# Fitting a nanobody to holo-[acyl-carrier-protein] synthase

The site on this Thermoprotei holo-[acyl-carrier-protein] synthase posed a problem of mixed chemistry. Its largely helical surface set arginines and glutamates beside aliphatic and aromatic side chains, so a binder had to cover nonpolar patches without stranding charges away from water. All structures here, and all judgments of whether binding rose, fell or held, came from computation rather than measurement.

Target sequence: MGGRLILGVGVDIESVSRLRNIRASVRERMINRILTDKEKAYCLGRVDPYPCIVARFCVKEAFVKALGIKDSWSIPFRDVEVLGRPPTLSARGKAKEILDKLGAKKIHISLSHTSDYAVAMVIIEG

Starting nanobody (VHH): QVQLQESGGGLVQAGGSLRLSCAASGIDLSLATAAWYRQTPGKQRERIAIINELGSPTYVDSVKGRFTISRDDAKNTMYLQMNSLIPEDTAVYYCNLRDEENDELYDFWGRGTQVTVSS

The predicted pose of the binder on its target:
Amino acid sequence: MGGRLILGVGVDIESVSRLRNIRASVRERMINRILTDKEKAYCLGRVDPYPCIVARFCVKEAFVKALGIKDSWSIPFRDVEVLGRPPTLSARGKAKEILDKLGAKKIHISLSHTSDYAVAMVIIEG
Amino acid sequence: QVQLQESGGGLVQAGGSLRLSCAASGIDLSLATAAWYRQTPGKQRERIAIINELGSPTYVDSVKGRFTISRDDAKNTMYLQMNSLIPEDTAVYYCNLRDEENDELYDFWGRGTQVTVSS
Repeated sequence: MGGRLILGVGVDIESVSRLRNIRASVRERMINRILTDKEKAYCLGRVDPYPCIVARFCVKEAFVKALGIKDSWSIPFRDVEVLGRPPTLSARGKAKEILDKLGAKKIHISLSHTSDYAVAMVIIEG
Repeated sequence: QVQLQESGGGLVQAGGSLRLSCAASGIDLSLATAAWYRQTPGKQRERIAIINELGSPTYVDSVKGRFTISRDDAKNTMYLQMNSLIPEDTAVYYCNLRDEENDELYDFWGRGTQVTVSS
């Protein structure tokens, strides 16, 4: 507890409406880009999957913001995976490389949603 | 083959408005992250507006409240509405689309359109 350093904080809030209203074929491709196979299986098993999907999008956006790198679009969505109860973030590929360079030790996330909005926060601890 | 074509640039008086367009082919704009950049001679390109996959826009402070990014999925075109233009907005404006395929990120750029704001 003592001596821990916050390396970054990010938050993202998103409306669920675009994902609900976009053409089905585009929506399916978007879901496949945002979610890993495990995340997809989890969210699509819910009665209303779209808040679940958008909340995971929010975590991945908040993660990029927490890294604090301008124009850090170099992290594919699927490099970040949000699973478990409570949900936790794991990273691979480019996301993992950047975390290692920063000396990150722990990543804390929280997410919540309604039928219309999702929000997530990411804290990177060193 | 992805191609991006900017249009709508030109000469405008300070306080005026312009609407830039970026028509995309070979890529589905509705799936991409879209952005506008601008560049003045001797400086690096600056990202000034971005619209994410879920339709949320973000702006740099210097254009916030004056510029609006949007897209029209049916026309596969994104826009930048520029109001209350000032001479400091003079630059070449580039559209950028970022696509993700097989966990790899690809950037596509237009050739740019000049915007000149005179006093």

Residues were numbered sequentially along each chain, without an antibody numbering scheme. Each candidate was made from and compared with the template, the best design up to that point.

## 1. S30A+E100D

Binder Ser30, in CDR1, hydrogen-bonded to target Arg18 through its backbone. Glu100, in CDR3, lay against target Pro76 and hydrogen-bonded to Arg33 and the Phe77 backbone. Computationally, the candidate bound comparably to the template, which was retained. Ala30 kept the backbone bond, which needed no hydroxyl. The shorter Asp100 held only Arg33, and binder Leu31 lost its bond to that arginine, at little apparent net cost.

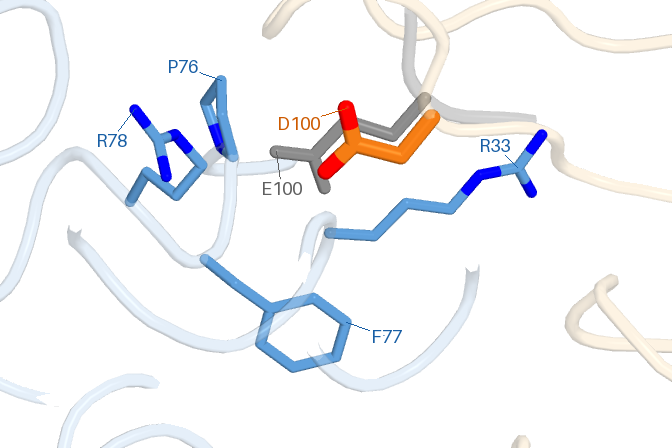
E100D beside target Arg33, Pro76 and Phe77, with the old side chain gray, the new one orange and target residues blue. Only one of the repeated predictions is pictured each time, with dashes for its possible hydrogen bonds; the text counts only contacts that most of the models share.

## 2. D28W+N52R

Asp28, in CDR1, grazed target Val26 and Arg29, while Asn52, in CDR2, hydrogen-bonded to target Glu14 and touched Phe57. Carrying both replacements, the binder was predicted to bind far worse than the template. It could not be placed reliably on the target. Crowding by arginine at a compact polar contact was plausible, but the tryptophan could also have been responsible.

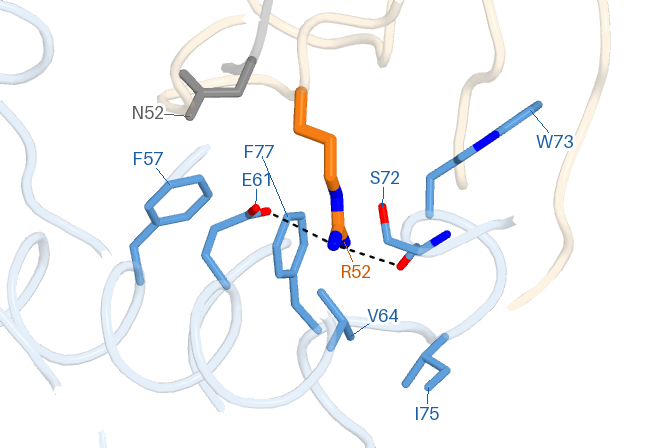
N52R near target Phe57, Glu61, Trp73 and Phe77.

## 3. R98L+L105V

In CDR3, Arg98 rested on target Trp73 and hydrogen-bonded to its backbone, and Leu105 covered target Ser74, Ile75 and Pro76. The modelled variant probably bound about as strongly as the template, which stayed. Leu98 made no lasting contact, while Val105 still reached Ser74 and Pro76. The arginine's contacts seemed dispensable, at least alongside valine.

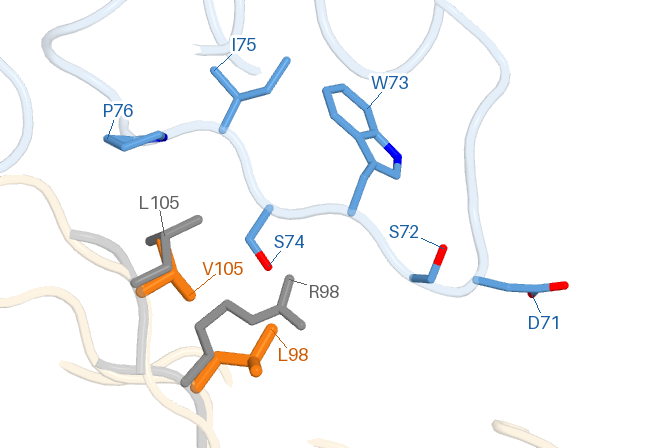
R98L+L105V along the target stretch from Asp71 to Pro76.

## 4. L31F+L54Y

Leu31, in CDR1, nestled among target Val26, Arg29, Met30 and Arg33. Leu54, in CDR2, met target Glu14, Val54 and Phe57. The model suggested that these replacements left affinity far lower than before. No trustworthy binding geometry emerged. One or both aromatic rings may have been too bulky for spaces that accommodated leucine.

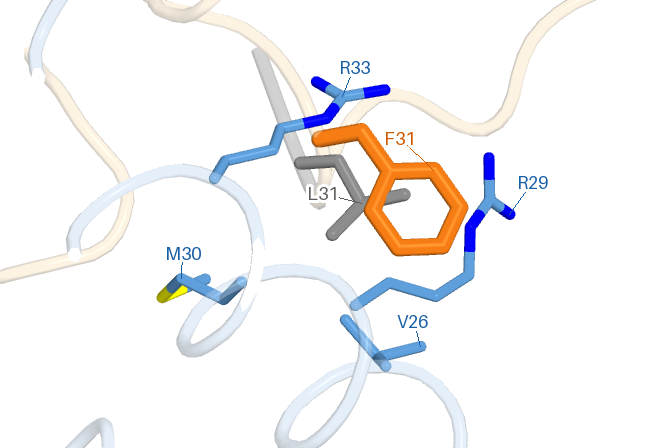
L31F laid onto the template's pose, with target Val26, Arg29, Met30 and Arg33.

## 5. L31S+L105E

Binder Leu31 lay on the target helix bearing Met30, and Leu105 on the target loop from Ser74 to Pro76. In silico, this pair was expected to lower affinity sharply. Ser31 hydrogen-bonded to target Arg29 but gave up the leucine's packing, and Glu105 found no stable partner. Target Arg33 gained a salt bridge to binder Glu53 and lost its bond to binder Glu100. Removing two nonpolar contacts likely outweighed the new polar ones.

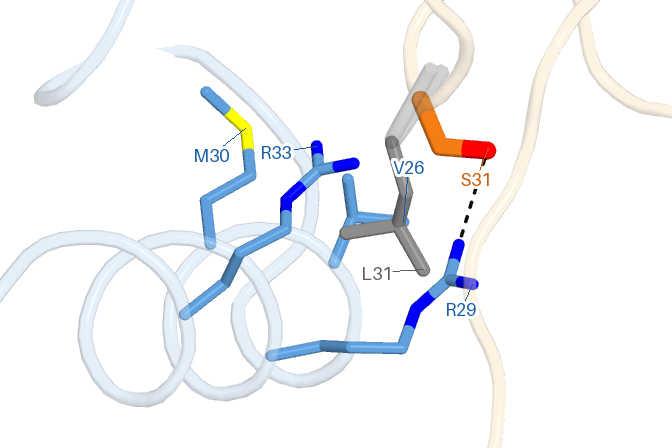
L31S beside target Val26, Arg29, Met30 and Arg33.

## 6. E53K+L105W

Glu53, in CDR2, touched target Phe57 and Phe77, sat near the like-charged Glu61 and made a backbone hydrogen bond to Arg18. Binder Leu105 covered the target's Ser74 loop. With both replaced, predicted binding was much like that of the template, which was kept. Lys53 preserved the contacts but approached target Arg33, apparently trading one repulsion for another. Trp105 touched Ser74 and Pro76. Binder Asp28 gained a salt bridge to target Arg29, while binder Leu31 lost its backbone bond.

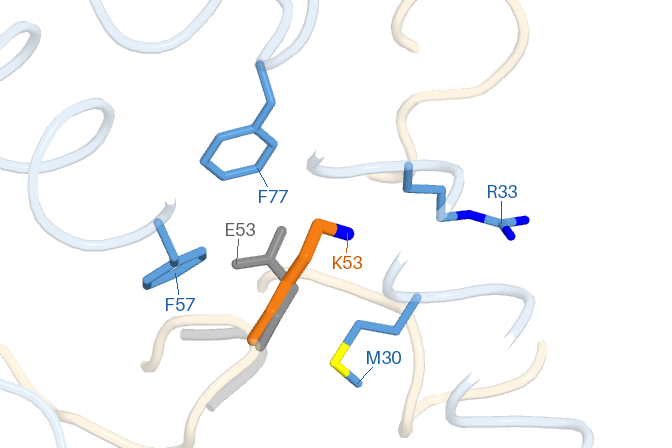
E53K among target Met30, Arg33, Phe57 and Phe77.

## 7. L54R+G55D

Binder Leu54 leaned on target Glu14, Val54 and Phe57, and its CDR2 neighbor Gly55 only skimmed target Arg18. Computationally, the candidate compared very unfavorably with the template. Its placement was too uncertain to read contacts. A charge on the leucine's largely nonpolar patch was a possible cause, though this pair did not separate the replacements.

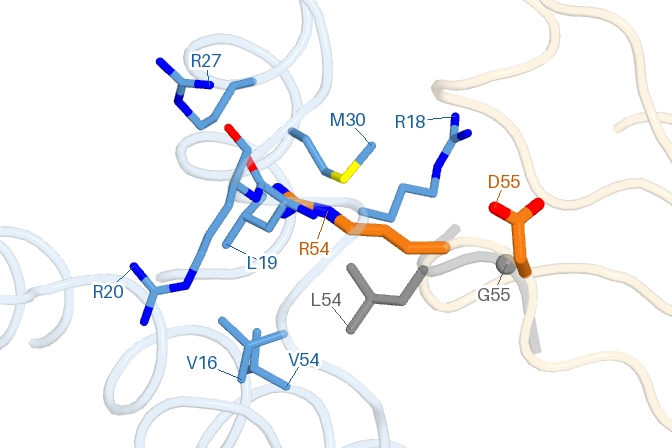
L54R+G55D overlaid on the template's pose, near target Arg18, Leu19 and Val54.

## 8. N96P+L105E

Asn96, in CDR3, brushed target Trp73, while binder Leu105 rested on target Ser74, Ile75 and Pro76. Carrying these replacements, the binder was predicted to bind much worse than the template. Neither new residue held a contact. Despite new polar interactions elsewhere, binder Asp99 and Glu100 lost target Arg33, and Glu100 also left Pro76. Proline may have distorted CDR3, and glutamate again seemed a poor substitute for nonpolar packing.

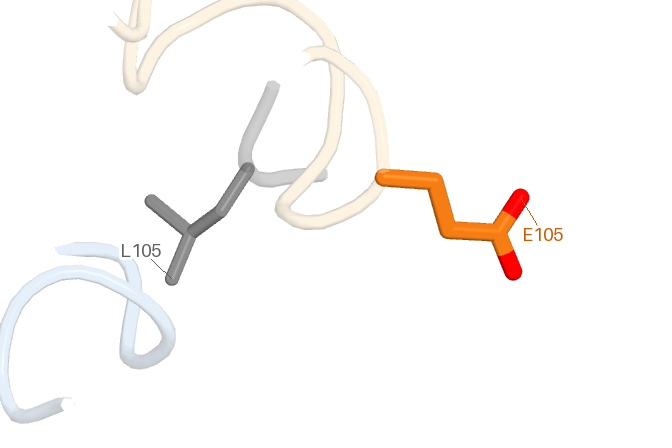
L105E, with the template laid onto the new pose and no target residue near enough to draw.

## 9. I50E+R98S

Ile50, in CDR2, and Arg98, in CDR3, both pressed against target Trp73. The modelled variant probably bound far less strongly than the template. Glu50 had no persistent contact, Ser98 merely grazed target Arg33, and binder Leu31 lost its packing there. Since the arginine had been replaceable in candidate 3, suspicion fell on the charge at position 50 or on losing both tryptophan contacts together.

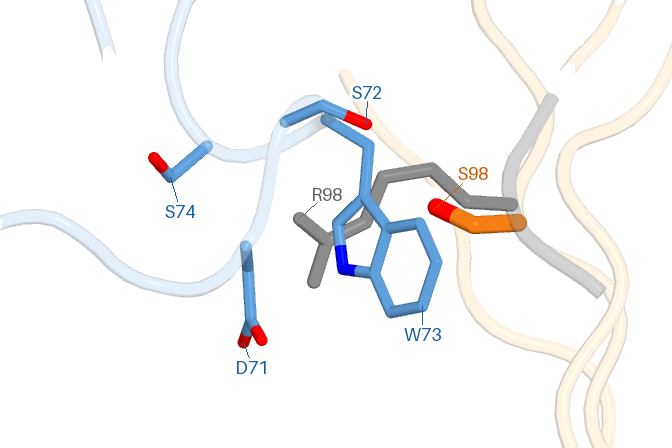
R98S beside target Asp71, Ser72, Trp73 and Ser74.

## 10. D28V+L31W

Binder Asp28 sat at the fringe of target Val26 and Arg29, while binder Leu31 engaged both, along with Met30 and Arg33. The model suggested that this pair left affinity much lower than before. Val28 stayed marginal, and Trp31 packed only against Val26 and Arg29. Other polar contacts formed, but target Arg18 lost its bonds to binder Ser30, Glu53 and Asp73. The large indole may have displaced the surrounding interface.

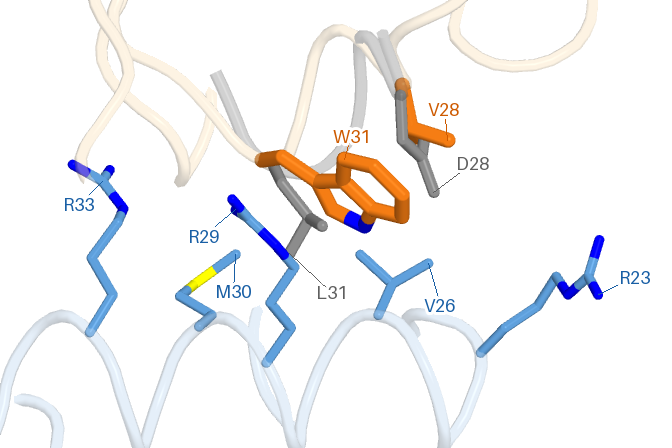
D28V+L31W with target Val26, Arg29, Met30 and Arg33.

## 11. A34F+L54D

Ala34, in CDR1, scarcely reached target Trp73, and binder Leu54 covered target Glu14, Val54 and Phe57. In silico, the pair was expected to reduce affinity greatly. No dependable complex was obtained. Aspartate could have been repelled by Glu14, or phenylalanine could have strained the nanobody's fold.

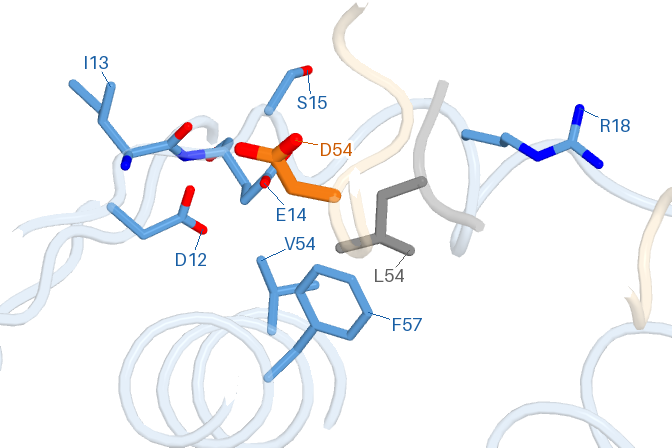
L54D superimposed on the template's pose, near target Glu14, Arg18, Val54 and Phe57.

## 12. S30A+L105V

Binder Ser30 held target Arg18 through its backbone, and binder Leu105 spanned target Ser74 to Pro76. With these replacements, the binder was predicted to bind more tightly, and it became the template. Ala30 kept the backbone bond, and Val105 touched Ser74 and Pro76. These contacts did not explain the gain. Each replacement had appeared in a neutral pair, so neither could take sole credit.

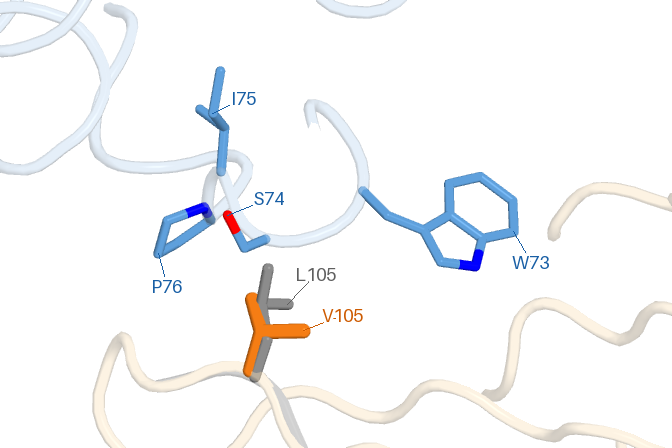
L105V beside target Trp73, Ser74, Ile75 and Pro76.

## 13. L31T+I50L

In the new template, Leu31 still met target Val26, Arg29, Met30 and Arg33, and Ile50 met target Trp73. Computationally, the candidate bound comparably and was not carried forward. Thr31 touched Arg29 and Met30 and made a backbone bond to Arg33, while binder Ala30 picked up Val26. Leu50 stayed on Trp73. A smaller residue at 31 seemed acceptable when the helix remained covered.

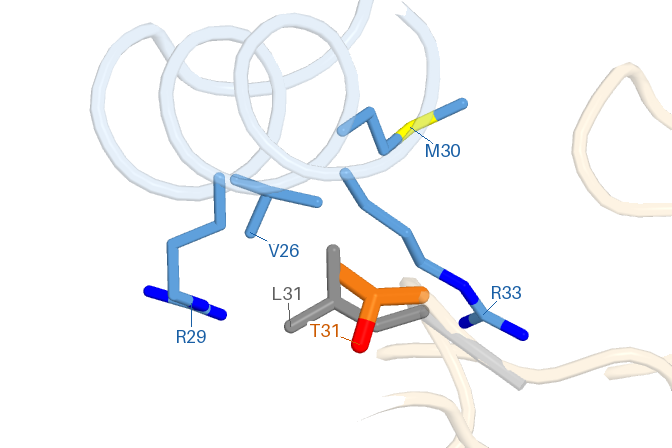
L31T against target Val26, Arg29, Met30 and Arg33.

## 14. D99P+V105G

In CDR3, Asp99 formed a salt bridge with target Arg33, and Val105 touched target Ser74 and Pro76. Carrying both replacements, the binder was predicted to bind worse than the template. Pro99 only brushed Arg33, which paired with binder Glu53, and Gly105 had no stable contact. Binder Glu100 and Asp103 also lost contacts along target Pro76 to Arg78, suggesting a general loosening of CDR3.

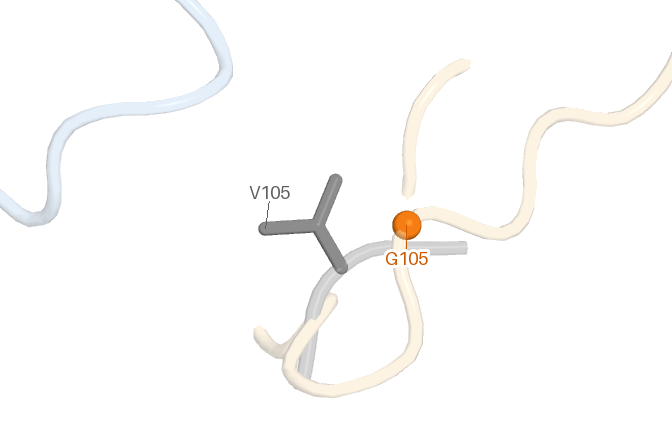
V105G, with the template overlaid on the new pose and no target residue within drawing range.

## 15. R98G+D103G

Binder Arg98 engaged target Trp73, and Asp103, also in CDR3, formed salt bridges with target Arg78 and Arg92. The modelled variant probably bound less strongly than the template. Both glycines made only glancing contacts. Lost charge pairing and added loop flexibility were both reasonable explanations.

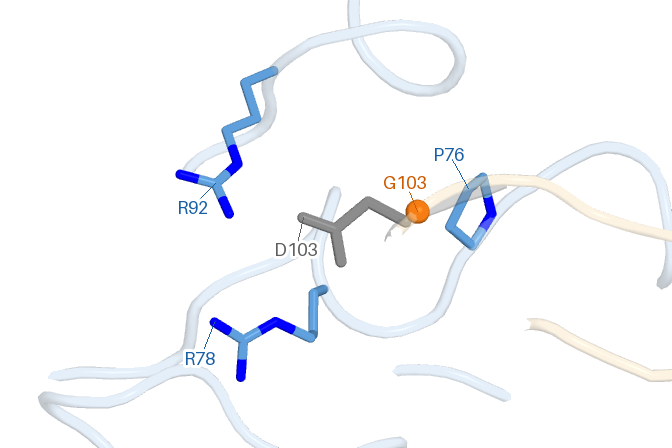
D103G near target Pro76, Arg78 and Arg92.

## 16. R98I+E100D

Binder Arg98 lay on target Trp73, and binder Glu100 contacted target Arg33, Pro76 and Phe77. The model suggested that this pair left affinity about where it was, so the template stood. Ile98 made no consistent contact. Asp100 lost the Arg33 bond but kept Pro76 and Phe77, so the shorter acid appeared adequate.

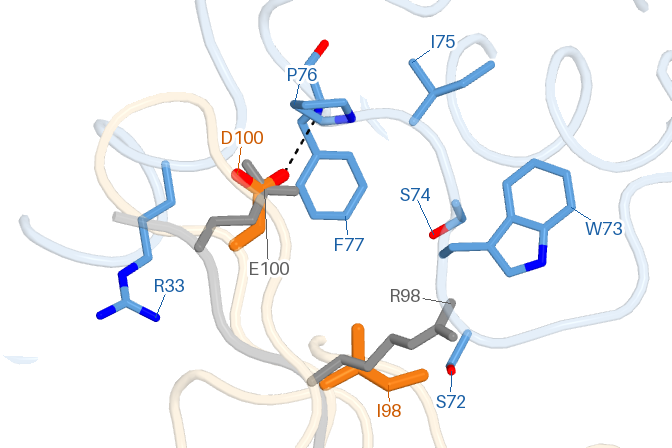
R98I+E100D with target Arg33, Trp73, Pro76 and Phe77.

## 17. E53I+G55D

Binder Glu53 lay against target Phe57 and Phe77, close to Glu61, and binder Gly55 hardly reached target Arg18. In silico, the pair was expected to raise affinity, and it became the template. Ile53 kept both phenylalanines and the backbone bond to Arg18, and added target Ile34. Asp55 settled against Arg18 in a salt bridge. Relieved repulsion, fuller nonpolar packing and the new charge pair could each have contributed. The result also pointed toward L54R as the liability in candidate 7.

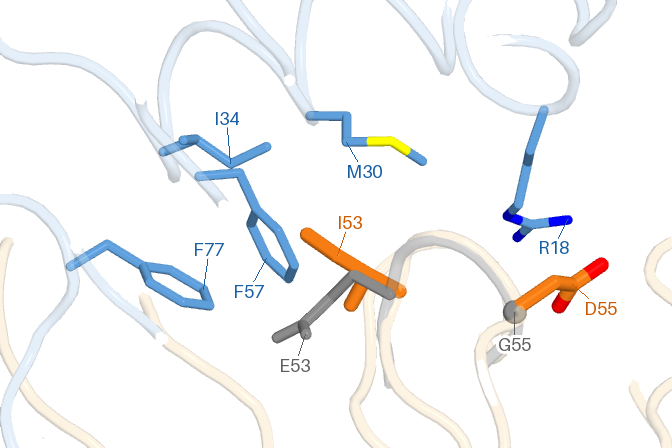
E53I+G55D among target Arg18, Ile34, Phe57 and Phe77.

## The final design and what the site favored

The best design carried S30A+E53I+G55D+L105V. It was predicted to bind better than the starting nanobody, with a confidently modelled interface.

Final sequence: QVQLQESGGGLVQAGGSLRLSCAASGIDLALATAAWYRQTPGKQRERIAIINILDSPTYVDSVKGRFTISRDDAKNTMYLQMNSLIPEDTAVYYCNLRDEENDEVYDFWGRGTQVTVSS

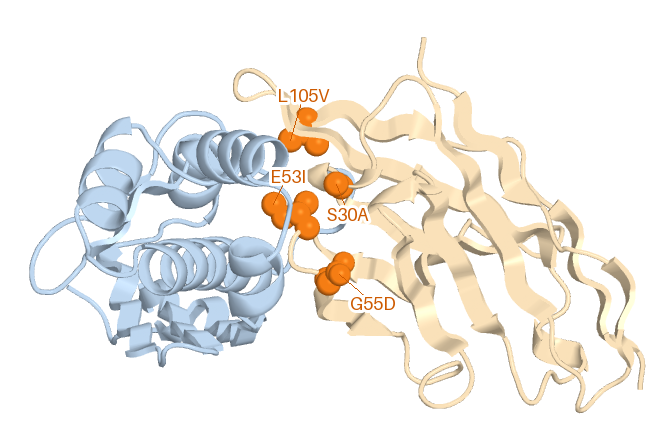
The whole final complex, with the target pale blue, the binder pale orange and side chains that differ from the start as orange spheres.

The predictions favored moderately sized aliphatic side chains on the nonpolar patches: binder Leu31 on the target's Met30 helix, Ile53 against target Ile34, Phe57 and Phe77, Leu54 on target Val54 and Phe57, and Val105 on target Ser74 and Pro76. Threonine was tolerated at 31, and leucine or tryptophan at 105. Alanine sufficed at 30, and Arg98 could give way to leucine or isoleucine.

Around these patches, the models favored acids facing target arginines: binder Asp55 and Asp73 with Arg18, Asp28 with Arg29, Asp99 with Arg33, and Asp103 with Arg78. Binder Asn52 and Ser56 supplied hydrogen bonds to target Glu14, and either acid served at 100.

The predictions disfavored candidates with aromatics or serine at 31, charge or tyrosine at 54, glutamate at 50 or 105, added bulk at 28 and 52, or new prolines and glycines in CDR3. Because replacements always came in pairs, these cautions applied more firmly to the combinations than to any single residue.